# Mutations at the interface of a minibinder and the sulfurtransferase TusB

Target, TusB from Pseudomonadota: MILHTVNKSPSTSNTLQECLYSASSGDSVLFIEDGVYGATSAFKERLRDDLSYFVLQNDAAARGLSACLLTGQCQPVDYSGFVELTEQADSVCSWF

Starting minibinder, 79 residues: GPSISVEFKKVGDKFKALVRDASRPDEVVEYDVTVKDNTVTLTNPDSGEVMELRGQLLPTHPKKGRLVYAFSELKIVKQ

The predicted pose of the binder on its target:
């Protein structure tokens, strides 16, 4: 299981789509920085149902997105949760 | 331009980075990893190319063999 981190908005780049094309079933995706827009209802149809999704709370709150998050599909995590995800993963893949 | 992905793997007591350009997903380049403060440096041992990753250092257990940074920037600093 790989933990992918995505830092770019799906409205400004193809990074999320490229990550989702590359991910294997059972992988996790953590949205960080501008990537947190990928955890909103506007982009829910782009997400795969065979992956686990997480969003960094601090980055979502900084962008005013806390009320817009897909909480049923995307688990909010704090920095401790991010560390925990990294420790549970076999490897971490960062997207730029 | 196409995205770059960096996958970190522990090999023995060191880290390696597998770097891919999304436009060429079958081509993987392996870099040596050096960590100093809040900067992670990737060095291609064959070409000498150097990239610098910057990010927010998270509360982490680096002795568990994991790199835990919220990487925000990739910069080619040599070649």
């Amino acid at each position: 299981m790989i933990l992918h981190t995505v830092n770019k908005s799906p409205s400004t780049s193809n990074t999320l789509q490229e990550c989702l094309y590359s991910a294997s079933s059972g992988d996790s995706v953590l949205f960080i920085e501008d990537g947190v827009y990928g955890a909103t209802s506007a982009f829910k149809e782009r997400l795969r149902d065979d992956l686990s999704y997480f969003v960094l709370q601090n980055d979502a709150a900084a962008r005013g997105l806390s009320a817009c998050l897909l909480t049923g599909q995307c688990q909010p995590v704090d920095y401790s949760g991010f560390v925990e995800l990294t420790e549970q993963a076999d490897s971490v893949c960062s997207w730029f | 331009g196409p995205s770059i992905s960096v996958e970190f793997k522990k090999v023995g007591d060191k880290f390696k980075a597998l770097v891919r350009d999304a436009s060429r997903p079958d081509e993987v380049v392996e870099y040596d990893v050096t960590v100093k403060d809040n900067t992670v440096t990737l060095t291609n041992p064959d070409s000498g190319e150097v990239m610098e990753l910057r990010g927010q250092l998270l509360p982490t257990h680096p002795k568990k063999g994991r790199l835990v940074y919220a990487f925000s920037e990739l910069k080619i600093v040599k070649q």

The binder's first strand pairs with the target's C-terminal strand through backbone hydrogen bonds to V92, S94 and F96. Binder V6, L53, F71 and L74 gather around target F96, while binder S3 hydrogen-bonds to target T15 and E18. Binder L58, K64, R66 and V68 meet the target helix carrying Y79, F82, V83 and E87.

All structures and binding changes here are computed, not measured. Each round mutates the current lead, initially the starting minibinder, and is compared with it.

## 1. T60D + A70M

Binder T60, in the helix, grazes target V83, and binder A70, on strand 6, scarcely reaches target I32 and F82. The pair is predicted to boost binding and is carried forward. D60 makes no stable contact, whereas M70 packs against target I32, L56, Y79 and F82. Filling this hydrophobic pocket plausibly helps, though neither mutation is tested alone.

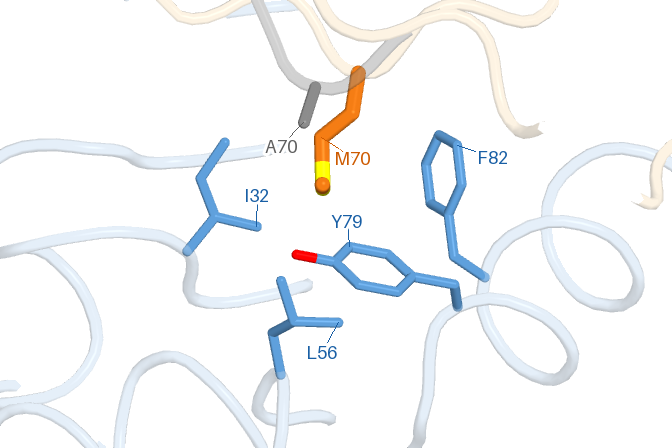
A70M with target I32, L56, Y79 and F82; close-ups show the old side chain gray, the new orange and target residues blue. Dashes in these pictures mark polar contacts in a single prediction; a bond that most other predictions lack is treated as absent in the text.

## 2. L74I

Binder L74, on strand 6, rests against target F96. Isoleucine is predicted to diminish binding, so leucine stays. The F96 contact survives; branching nearer the backbone may simply fit the ring less well.

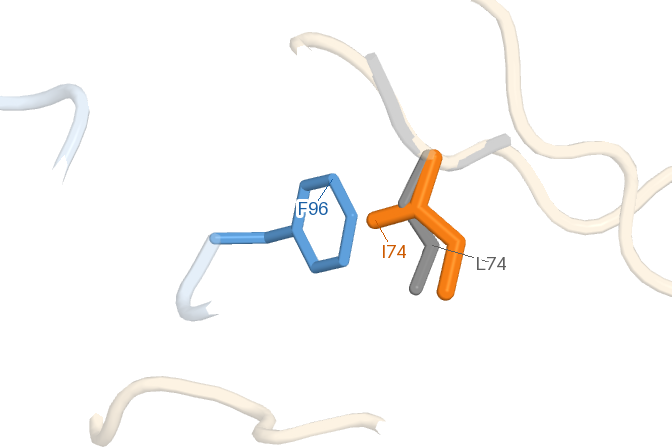
L74I beside target F96.

## 3. F8L + T39I

In the current lead, F8 on strand 1 only brushes target S91 and V92, and T39 on strand 4 has no lasting target contact. Together the mutations boost predicted binding, and both are kept. L8 restores the starting design's backbone hydrogen bond to target V92, while I39 stays off the interface. A smaller side chain may ease strand pairing, but I39 could contribute indirectly.

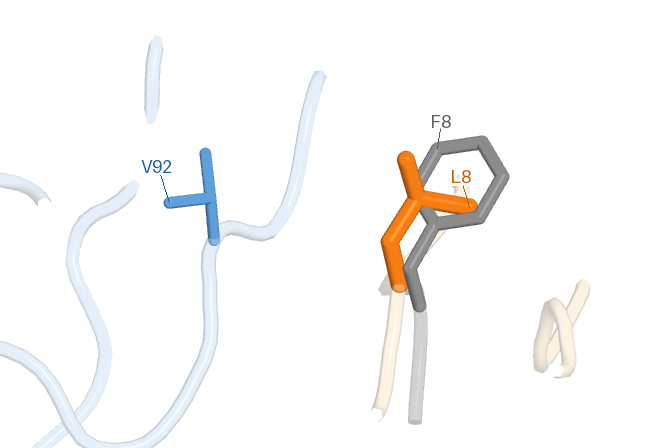
F8L beside target V92.

## 4. A22E

Binder A22, in a loop, lies against target E18. Predicted binding diminishes, and the mutation is dropped. E22 touches target W95 as well as E18, but crowding or repulsion between the glutamates may outweigh the added contact.

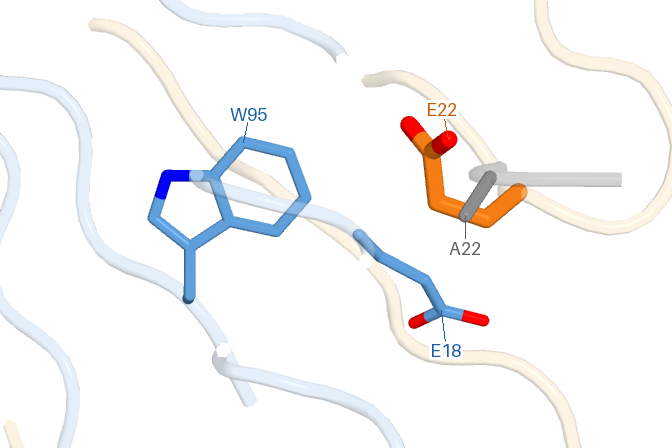
A22E with target E18 and W95.

## 5. A22Y + M70F

Binder A22 touches target E18, and binder M70 occupies the target's hydrophobic pocket. This combination is predicted to diminish binding sharply and is discarded. Y22 adds contact with target W95, while F70 keeps target I32 and Y79 but loses L56 and F82. A rigid ring probably follows the pocket less well than flexible methionine, although bulk at position 22 may also cost.

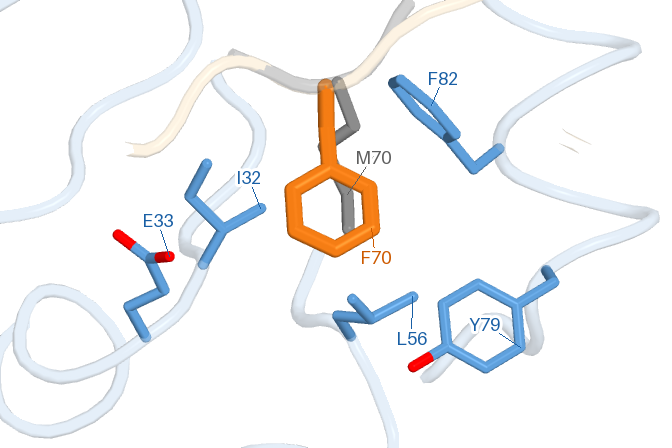
M70F with target I32, E33, L56, Y79 and F82.

## 6. L53A + L74F

Binder L53, on strand 5, and L74 both press against target F96. Modelled binding is greatly diminished, so both leucines remain. A53 no longer reaches the ring, while F74 still does. Binder S3 and I4 gain contacts with F96, apparently too little to offset a disrupted hydrophobic cluster. Either mutation could be responsible.

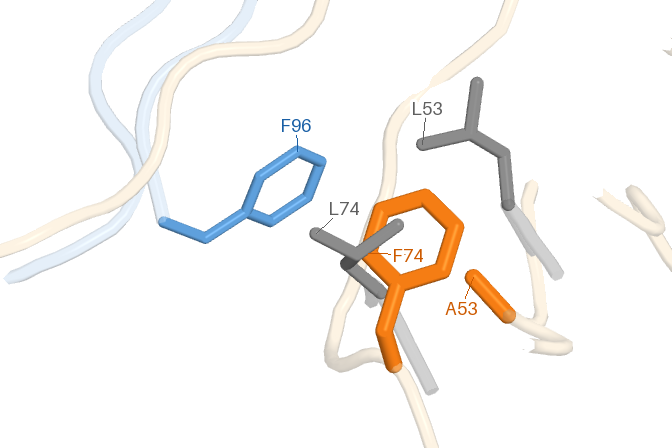
L53A + L74F around target F96.

## 7. S3V + V6L

Binder S3, in the N-terminal loop, hydrogen-bonds to target T15 and E18; binder V6 pairs with target S94 and touches F96. The mutations are predicted to diminish binding and are set aside. L6 preserves valine's contacts, while V3 lies against target N14, T15, E18 and W95 without serine's hydrogen bonds. Their loss is a likely cause, though not an isolated one.

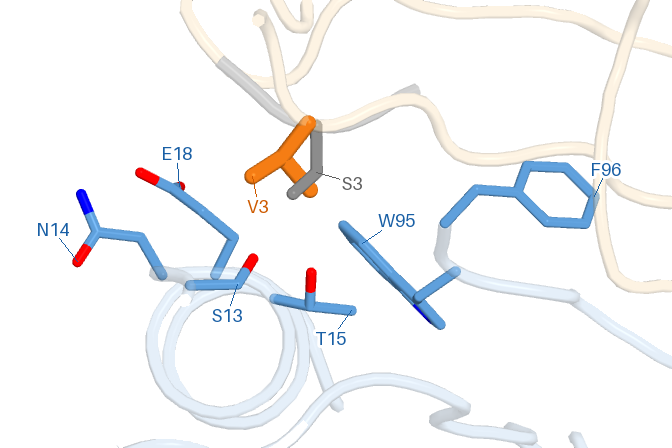
S3V with target S13, N14, T15, E18, W95 and F96.

## 8. L8F + A22L

Binder L8 pairs with target V92, and binder A22 meets target E18. Computed binding diminishes steeply, leaving the current lead unchanged. The complex cannot be modelled reliably, so no contacts are available to explain the result.

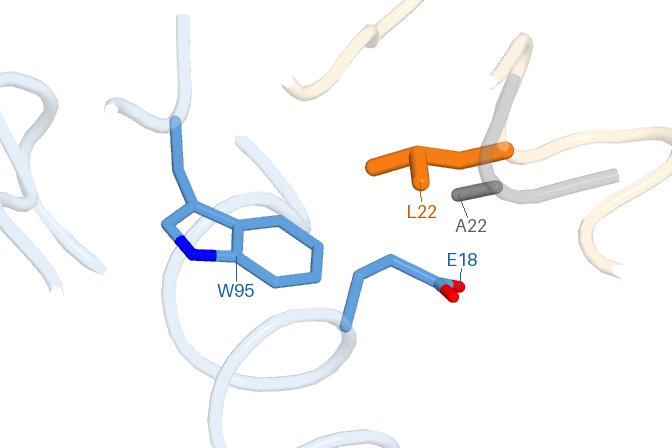
A22L with target E18 and W95.

## 9. H61A

Binder H61, in the helix, leans on target V83. Alanine is predicted to boost binding, and this design becomes the current lead. A61 hardly reaches V83, but binder P59, R66 and V68 gain packing against target Y79, E87 and T86, respectively, while binder Q56 and M70 lose Y79. Removing the ring may let this region settle better along the target helix.

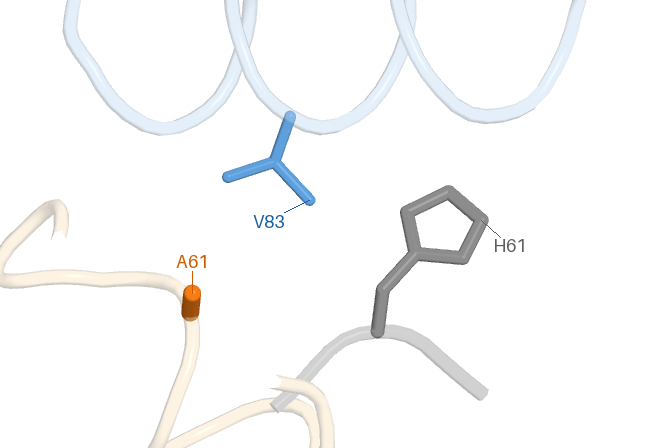
H61A near target V83, with the old binder overlaid on the new pose.

## 10. E73S

Binder E73, on strand 6, makes only glancing contact with target F96. Serine diminishes predicted binding and is not retained. S73 touches F96 just as lightly, so the contacts do not explain the difference.

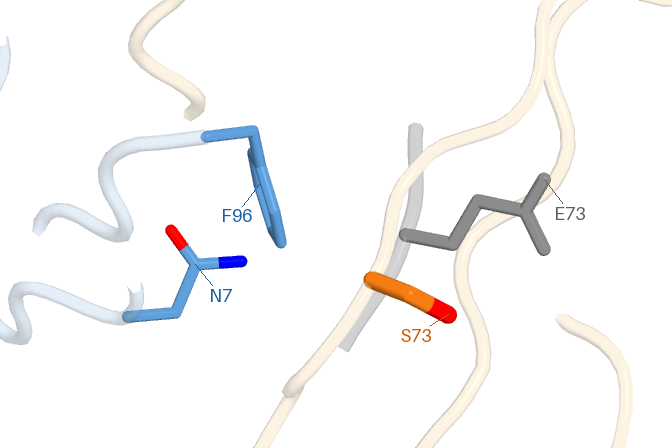
E73S with target N7 and F96.

## 11. A61K + S72N

Binder A61 grazes target V83. Binder S72, on strand 6, hydrogen-bonds to target E33 and, through its backbone, N7. The pair is expected to diminish binding, and the current lead stands. N72 keeps both bonds and adds packing against E33, while K61 finds no steady partner. Either larger side chain may fit less comfortably, but the contacts show no clear cause.

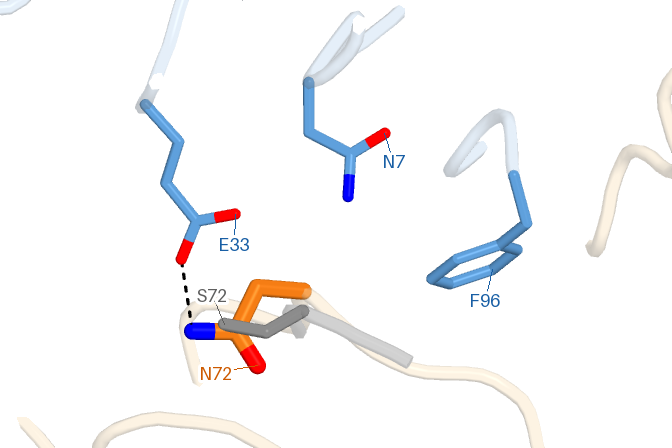
S72N with target N7, E33 and F96.

## 12. E73V

Binder E73 sits at the fringe of target F96. Valine is predicted to diminish binding severely, so glutamate stays. V73 packs against F96, but binder M70 loses target L56. Since serine also fares worse, glutamate may help position strand 6 in a way its target contacts do not reveal.

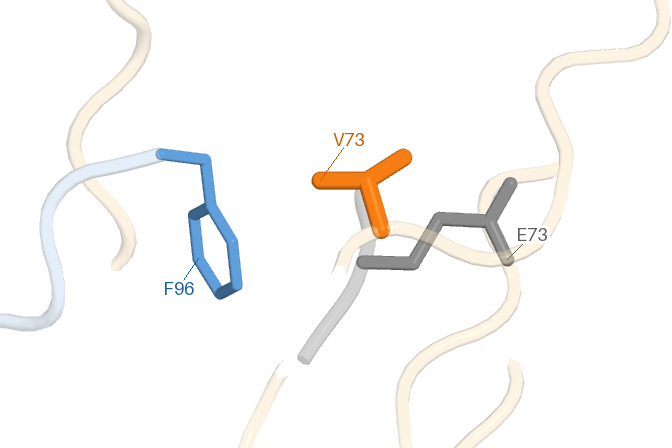
E73V beside target F96.

## 13. S5M

Binder S5, on strand 1, lies against target W95. With methionine, modelled binding diminishes, and the mutation is dropped. M5 reaches target C93 as well as W95, but binder S3 loses its packing against target T15. The longer side chain may displace the neighboring loop.

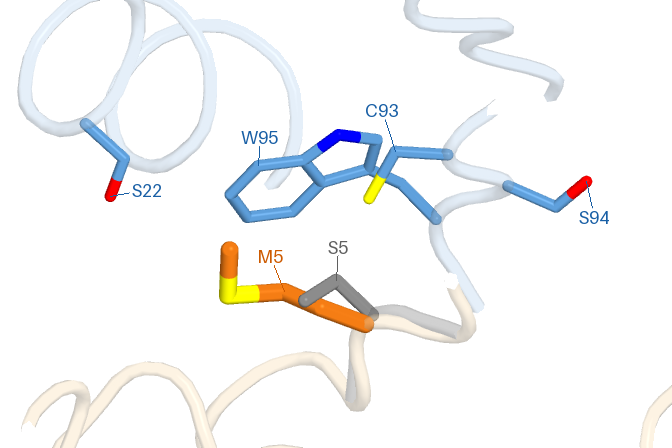
S5M with target S22, C93, S94 and W95.

## 14. A61E + L67F

Binder A61 skims target V83, and binder L67, in a loop, has no stable target contact. The pair is predicted to diminish binding and is not kept. Neither new residue engages the target, but binder D60 now approaches the like-charged target E87, and binder P59 loses target Y79. Repulsion and looser packing may account for the decline.

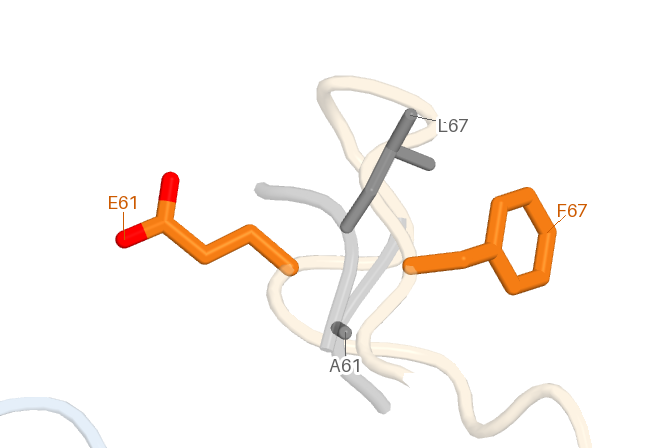
A61E + L67F, with the old binder overlaid on the new pose and no target residue near enough to draw.

## 15. E7W + F71L

Binder E7, on strand 1, hydrogen-bonds to target S91 and packs against S91 and C93; binder F71, on strand 6, touches target F96. Predicted binding diminishes greatly, and both mutations are discarded. W7 retains only C93, while L71 contacts target S94 and F96. Binder L8 and S72 lose their backbone hydrogen bonds to target V92 and N7, suggesting that the pair unsettles both strands.

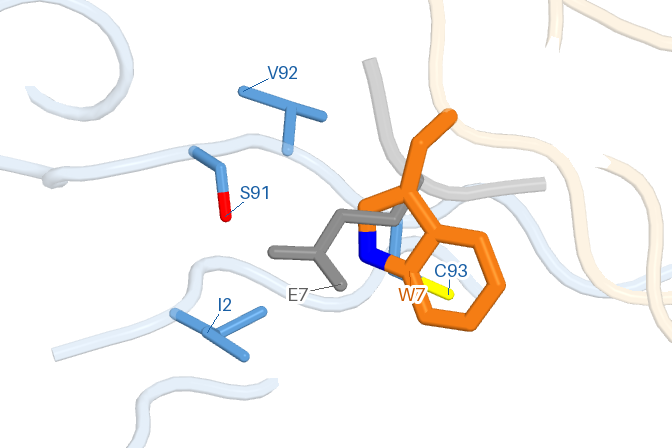
E7W with target I2, S91, V92 and C93.

## 16. M70P

Binder M70 nestles against target I32, L56 and F82. Proline is predicted to diminish binding, so methionine remains. P70 touches the same residues, but binder P59 loses target Y79. Proline's constrained backbone and missing amide hydrogen probably suit a strand poorly.

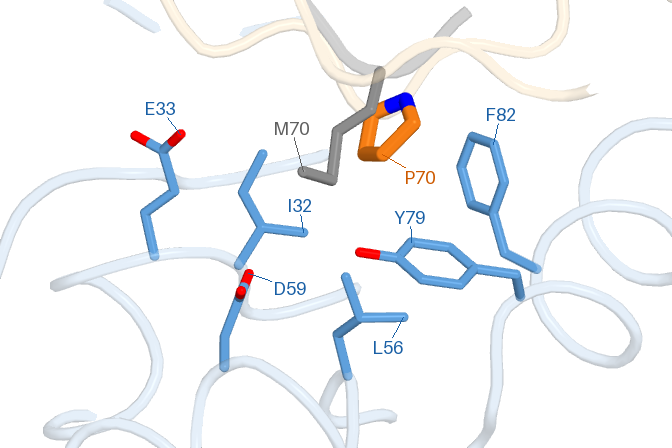
M70P with target I32, E33, L56, D59, Y79 and F82.

## The final design and what the predictions favor

The best design emerges from round 9 and carries F8L + T39I + T60D + H61A + A70M. It is predicted to bind far better than the starting design, with a confidently modelled interface.

Final sequence: GPSISVELKKVGDKFKALVRDASRPDEVVEYDVTVKDNIVTLTNPDSGEVMELRGQLLPDAPKKGRLVYMFSELKIVKQ

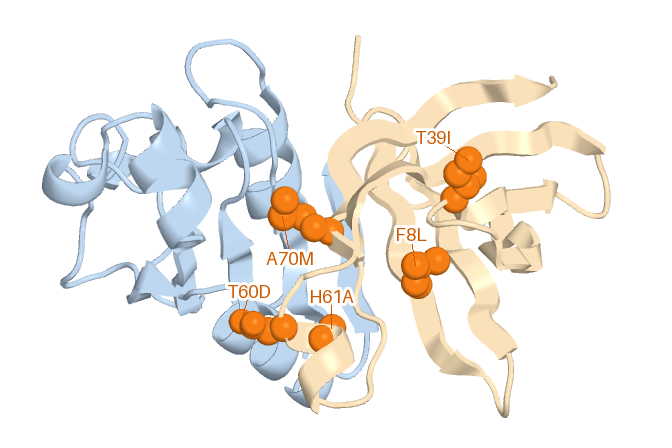
The final complex, with the target pale blue, the binder pale orange and side chains that differ from the start as orange spheres.

The predictions favor a binder that pairs positions 4, 6 and 8 with the target's C-terminal strand, with leucine at 8 and a small serine at 5. Hydrogen-bonding side chains at binder 3, 7 and 72 engage target T15 and E18, S91, and E33, respectively.

Two hydrophobic sites anchor the interface. Binder V6, L53, F71 and L74 surround target F96, with leucine preferred over isoleucine at 74, and a flexible methionine at binder 70 fills the pocket of target I32, L56 and F82. Along the target helix, alanine is favored at binder 61. Nearby, binder L58, P59 and V68 supply nonpolar packing, D60 now hydrogen-bonds to target S80, and K64 and R66 form salt bridges with target E84 and E87.

In the binder, the predictions disfavor enlarging A22, replacing E73, putting a ring at 70, or trading hydrogen bonds for hydrophobic bulk, although several of these preferences rest on paired mutations. An added contact often fails to improve predicted binding when existing packing or strand pairing is disturbed.